The target was the azaphilone pigments biosynthesis cluster protein L N-terminal domain-containing protein from Penicillium.

Target sequence: MADPLSIAARVAGLLSLGIQVTQSLTEFYSSVKDQATDVFNIVRNLEDLLSIFRTLHVAIQERRSRPGEQELHQTVNTAVQNCKTIIKELQDECLKFQKGQTTGF

Starting nanobody, numbered sequentially along the chain: EVQLLESGGGLVQPGGSLRLSCAASGRTSSIVAMAWFRQAPGKERELVSEIIGPSLIYYADSVKGRFTISRDNSKNTLYLQMNSLKPEDTAVYYCNALSSDDDGDDSYWGQGTLVTVSS

Backbone model:
């Protein structure tokens, strides 16, 4: 059942996941001092991306569904799916590292 | 399925305060955002405030500084503390939950609670 706000839910799901991953990366960075540039750049880029989707999410919710916006909805759906895949991969890598699977005792 | 039950609306004088509650039940693990909307007579429903994921909070400009959204994750309950109420805040306030999981994305609404601010 499609609700006019189903796109908003999809974007909210991406935002929720992205915030969690950003928090995990930030915690990782504070525990491993030597990972400066690459991790910092990933966090910054992720924060910039989430800011864009945050703005889009609010706009979608305030506009309500309108005739003739199918291309916009499809573009947003595709972008969300692509970003979600990448962010889930980052989440998985954070979880593997936190478990310490490379240095068992 | 998610069920939402709002409470806390009522009649209050300008400058007064109310606290709205929205209890979520059912498949709450798929909830990724919860929000308050309001609809005044003759107007379109508008977003008042929202929490997305663990920490992202939004307020409409008309309520910033007067309203505070919060969530008790242990009770799956969303709150809206409304201070310094004005007649233009008079509306039916609706709780909204957005869910997203592998099988689909949905939006759920409560029944609404009436807030009347009148001198």

All structures and binding effects described here were model predictions, and experiments might give different answers.

The binder mutant V32R+G53I was predicted to bind far more weakly than the starting nanobody, which remained the working design. V32 in CDR1 had rested against target A12, G13 and S16, a helical patch of small side chains, while G53 in CDR2 had only grazed target S16. Both swaps added bulk near this patch, but the mutant could not be placed reliably on the target, leaving the cause unclear.

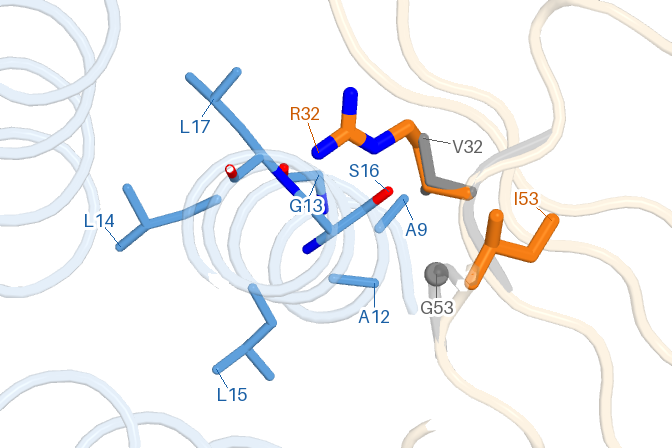
V32R+G53I laid onto the earlier pose near target A12, G13 and S16, with old side chains gray, new ones orange and target residues blue. Here and below, any dashes link polar atoms that lie close in one sampled model; the text counts only contacts that most of the models share.

With V32R+D102W+D105G, predicted affinity fell steeply. In CDR3, D102 had formed a salt bridge with target K88, and D105 another with target R10. Neither tryptophan nor glycine could keep such a charge pair, and no dependable binding mode emerged to show any compensation.

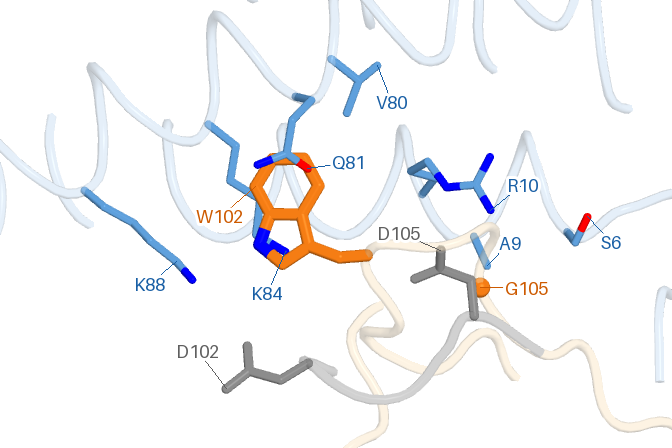
D102W+D105G laid onto the earlier pose near target R10, K84 and K88.

V32I+S55P+L98F was predicted to be severely damaging, and its position on the target was uncertain. Binder L98 in CDR3 had lain against target A8 and A9, where a rigid phenyl ring may have fitted poorly. The mutant also enlarged binder V32 and constrained the CDR2 backbone at S55, near target I19 and Q23, so no one swap could be blamed.

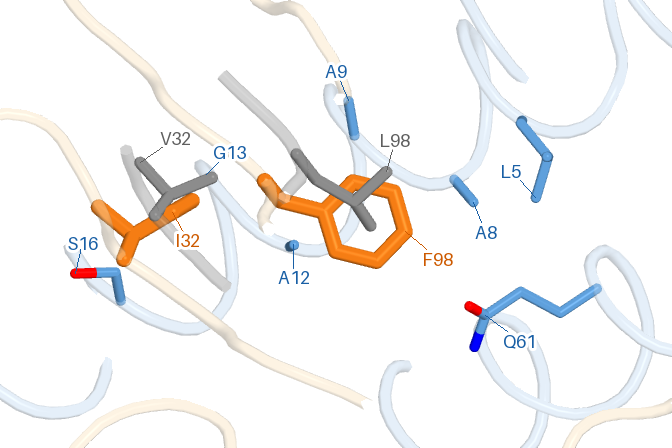
L98F+V32I with target A8, A9, A12, G13 and S16.

A33I+G53F+L56Q was predicted to impair binding greatly. Binder L56 had leaned on target I19 and R54, whereas binder A33 and G53 had only brushed target A12 and S16, respectively. The swaps enlarged two small residues and made a hydrophobic contact polar, but the modelled complex was too uncertain to show which mattered.

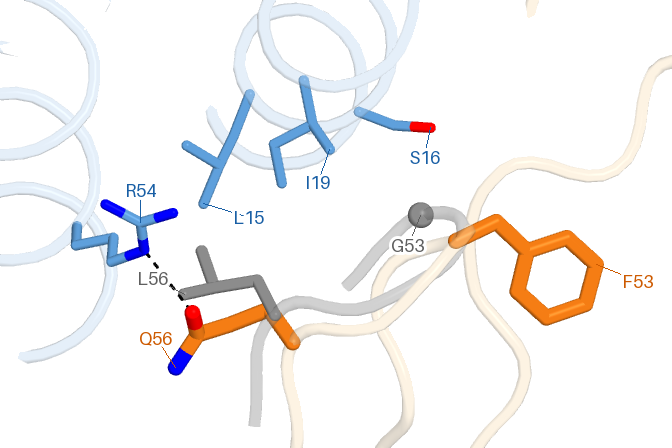
L56Q+G53F with target L15, S16, I19 and R54.

The mutant V32R+L56D+D105G was predicted to bind more tightly and became the working design. Binder D56 kept the leucine's contacts with target I19 and R54 and added a salt bridge to R54, a plausible source of the gain. Binder R32 covered the same small target residues as the valine. G105 traded the salt bridge with target R10 for a backbone hydrogen bond to target S6. These changes outweighed the loss of binder I52's contact with target A12 and binder Y58's hydrogen bond to target E62. Since V32R+D105G had fared badly alongside D102W, its effect apparently depended on the accompanying swap.

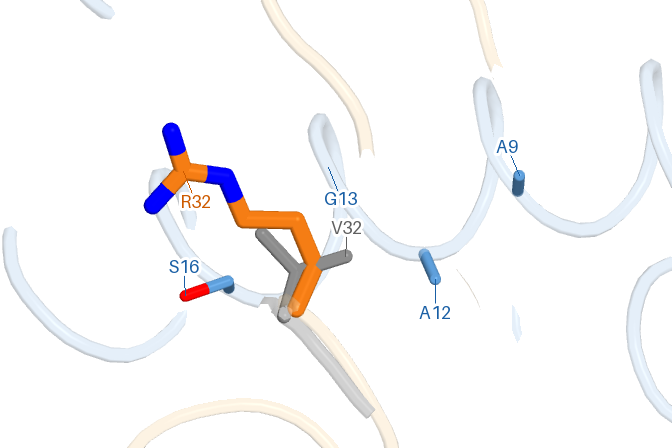
V32R with target A9, A12, G13 and S16.

Predicted affinity dropped sharply for D56K+N96E+G104S, which had no trustworthy placement. Lysine put a positive charge where binder D56 had paired with target R54, so repulsion was a reasonable inference. Binder N96 and G104 had made only marginal contact with target Q61 and R10, respectively, though their replacement may also have contributed.

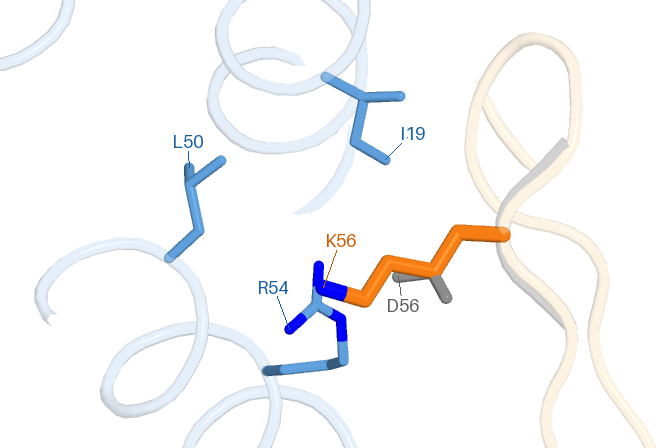
D56K laid onto the earlier pose near target I19, L50 and R54.

I57L+D102W was predicted to improve binding, and both swaps joined the working design. Binder position 57 made no persistent target contact with either side chain. W102 gave up the aspartate's salt bridge with target K88, but lay against target K84, T85 and K88 and formed backbone hydrogen bonds with target Q81 and K84. A broad indole ring suits the hydrocarbon stems of lysines, making this the likelier source of the gain. D102W had earlier been part of a much weaker mutant that lacked L56D and I57L, again suggesting that context mattered.

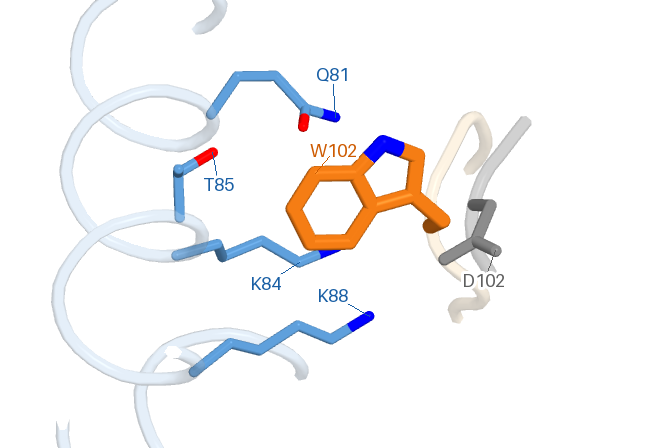
D102W with target Q81, K84, T85 and K88.

Y58N+L98I+D106I was predicted to bind much more weakly. Binder Y58 had covered target V58, binder L98 had fitted against target A8, A9 and A12, and binder D106 had merely skimmed target A9. Removing the aromatic ring and shifting the leucine's branch point could have disturbed two hydrophobic contacts, although no credible complex was available to confirm this.

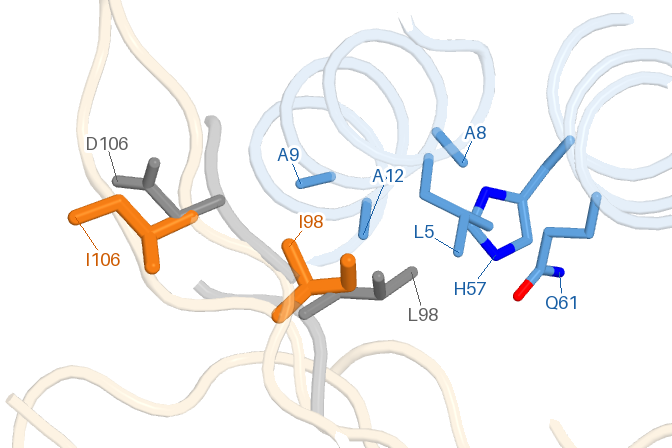
L98I+D106I laid onto the earlier pose near target A8, A9 and A12.

For L98Q+G105D, predicted affinity fell. Binder Q98 gained hydrogen bonds to target H57 and Q61 but lost the leucine's contact with target A12. D105 recovered the salt bridge with target R10 in place of the backbone bond to target S6. Elsewhere, binder E50 stopped resting against target H57, and binder D101 and W102 lost backbone bonds to target K84 and Q81, respectively. The new polar pairings seemingly did not repay the poorer fit of CDR3.

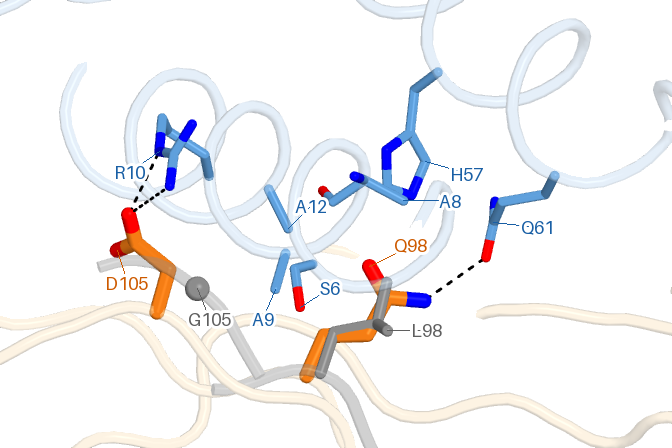
L98Q+G105D with target A9, R10, A12, H57 and Q61.

N96Q+W102F+G105L was predicted to be highly damaging, with no well-defined binding mode. It lengthened binder N96, on the fringe of target L5 and Q61, shrank the ring lying on target K84, T85 and K88, and added a side chain where glycine had bonded to target S6. Either of the latter two swaps might have unseated CDR3.

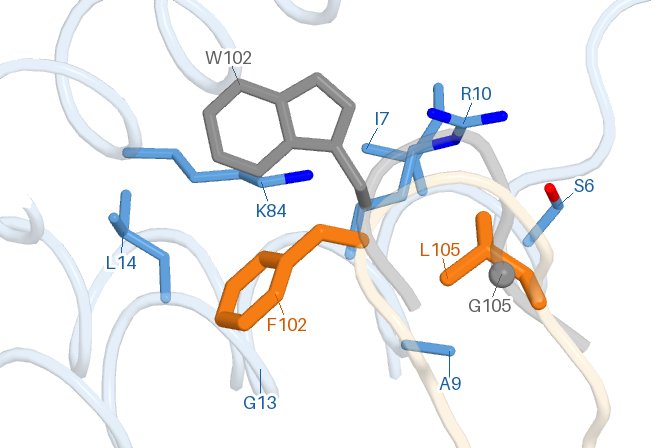
W102F+G105L with target S6, A9, R10 and K84.

A large fall in predicted affinity also followed R32I+A33V+W102D, whose placement was unreliable. It put two beta-branched residues by target A12 and removed the tryptophan from target K84, T85 and K88. Aspartate at binder position 102 had been compatible with predicted binding in earlier designs, so the CDR1 swaps may have accounted for much of the damage.

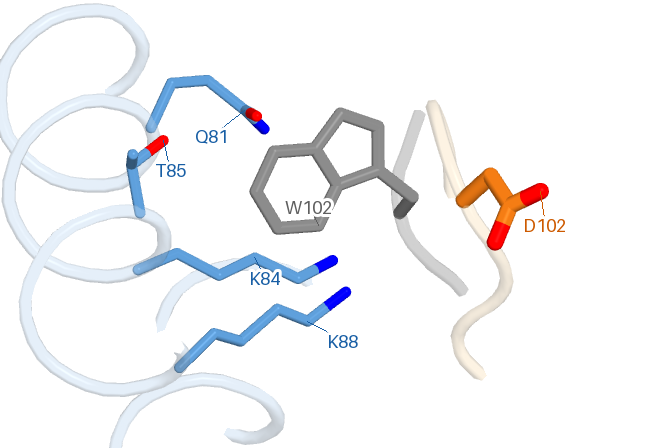
W102D with target Q81, K84, T85 and K88.

N96Y+D106L was predicted to impair binding severely, and the complex could not be modelled with confidence. Binder N96 had only skirted target L5 and Q61, and binder D106 target A9, so lost contacts did not explain the result. These polar residues may instead have helped to shape CDR3.

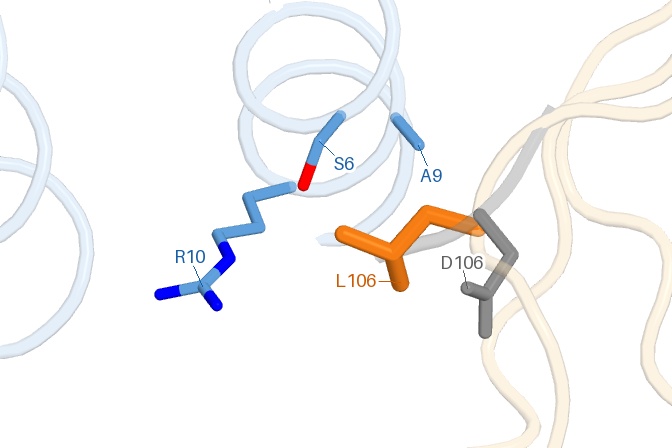
D106L laid onto the earlier pose near target S6, A9 and R10.

The mutant W102Y+D103S was predicted to bind more weakly. Binder Y102 kept none of the tryptophan's contacts with target Q81, K84, T85 and K88, and S103 lost the aspartate's faint contact with target R10 and Q81. This part of CDR3 appeared to have let go, and a new contact between framework L47 and target V58 did not compensate.

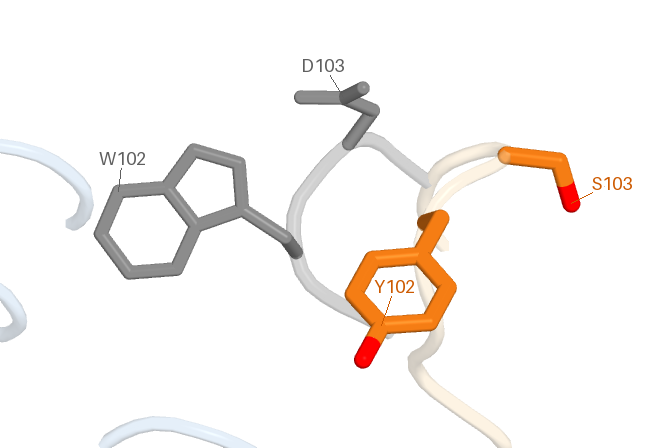
W102Y+D103S with the old binder laid onto the new pose and no target residue close enough to be drawn.

With G53I+S55N+S99W, predicted affinity rose, and all three swaps entered the working design. Binder I53 formed a backbone hydrogen bond to target S16, which its neighbour I52 now also touched. N55 lost the serine's hydrogen bond to target Q23, and W99, like the serine before it, hardly met target A9. Binder D56 lay less closely against target R54 but kept the salt bridge. Better seating of CDR2 was a plausible explanation, though no swap was isolated and G53I had fared badly with V32R in the starting nanobody.

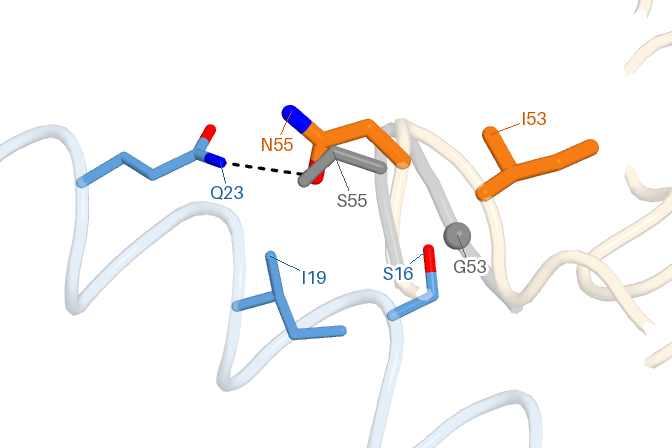
S55N+G53I with target S16, I19 and Q23.

L57I+Y58R+D101N was predicted to impair binding. Binder R58 still touched target V58 and added a hydrogen bond to target Q61, but framework F37 lost its contact with that glutamine. Binder N101 preserved the backbone bond to target K84, while I57 lost a slight contact with target R54. The contacts gave no clear cause, although the added positive charge may have suited a site bearing target R54, R64 and K84 poorly.

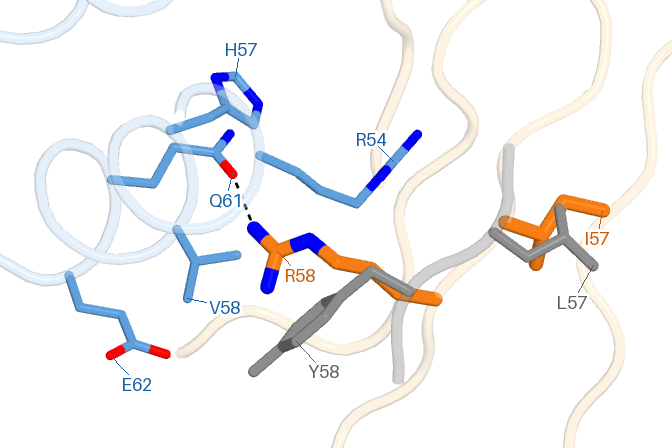
Y58R+L57I with target R54, V58, Q61 and E62.

I52E+D56Q+G105Y was predicted to bind far more weakly, with no convincing placement. Binder I52 had nestled among target A12, L15, S16, I19, R54 and H57, a partly hydrophobic setting where burying a carboxylate would probably be costly. The other swaps removed the charge paired with target R54 and put a bulky ring near target S6, so the responsibility may have been shared.

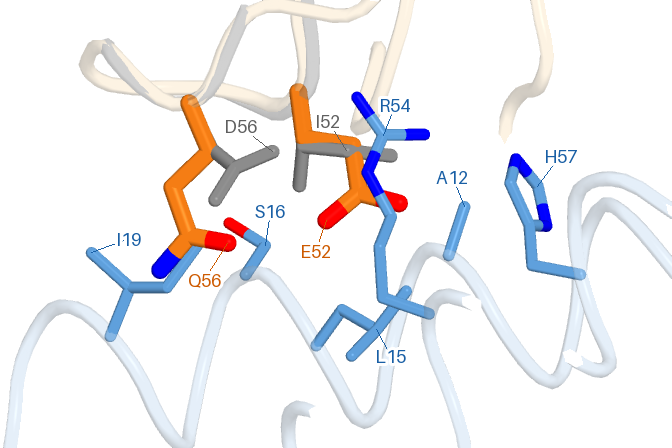
I52E+D56Q laid onto the earlier pose near target L15, I19, R54 and H57.

R32V+N55D+D106E was predicted to be tolerated, with essentially unchanged affinity, and was not carried forward. Binder V32 met target A12, G13 and S16 just as arginine had, suggesting that this patch did not require a charge. Binder D55 gained a hydrogen bond to target Q23, and E106 made only glancing contacts with target D3, P4, S6 and A9.

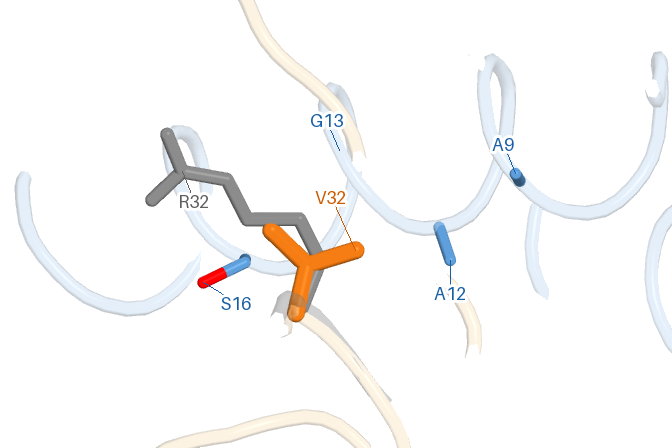
R32V with target A9, A12, G13 and S16.

Predicted affinity fell with W102Y+G105Q. Binder Q105 hydrogen-bonded to target S6 and lay against target S6 and A9, so this position could hold a side chain. Y102, however, retained only a slight contact with target K88, and binder D101 lost its backbone bond to target K84. Both tyrosine mutants thus lost their hold on this helix, suggesting that the smaller ring could not replace tryptophan.

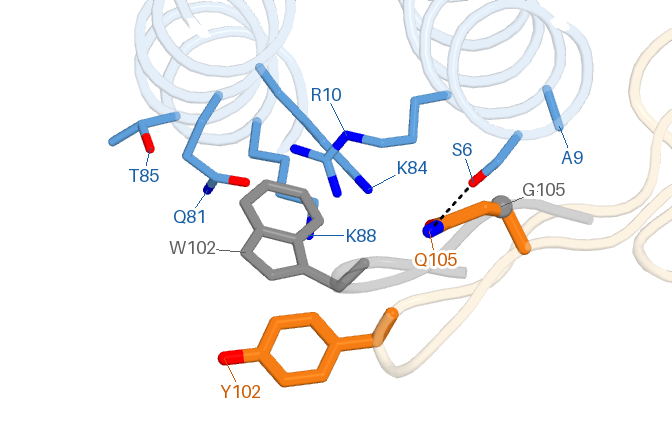
W102Y+G105Q with target S6, A9, K84, T85 and K88.

The best design overall carried V32R+G53I+S55N+L56D+I57L+S99W+D102W+D105G. It was predicted to bind far more tightly than the starting nanobody, with moderate confidence in the modelled interface.

Final sequence: EVQLLESGGGLVQPGGSLRLSCAASGRTSSIRAMAWFRQAPGKERELVSEIIIPNDLYYADSVKGRFTISRDNSKNTLYLQMNSLKPEDTAVYYCNALWSDWDGGDSYWGQGTLVTVSS

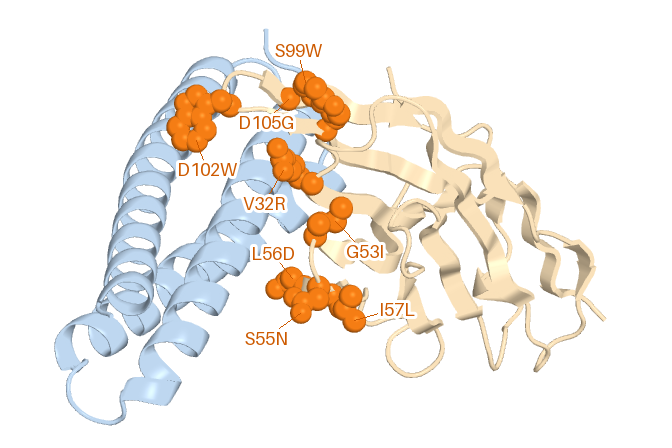
The whole final complex, with the target pale blue, the binder pale orange and side chains that differ from the start shown as orange spheres.

The predictions favored a binder with a nonpolar core: I52 against target A12, L15 and I19, L98 over target A8, A9 and A12, and Y58 on target V58. Around it they favored acidic residues facing the target's arginines, with binder E50 and D56 at R54 and binder E44 at R64. Tryptophan was preferred at binder position 102, across target K84, T85 and K88, supported by backbone hydrogen bonds from binder positions 53, 101, 102 and 105, the last best left as glycine. Binder position 32 accepted valine or arginine. Framework F37 and L47 rested on target Q61, and binder S107 and W109 on target L5.

The predictions disfavored binders with a charge at 52, lysine or glutamine at 56, smaller aromatic rings at 102, isoleucine at 32, hydrophobic residues at 106, or replacements for A33, Y58, N96 and L98. Because every mutant combined swaps, these preferences were inferences, and several swaps in the best design had fared badly in other combinations.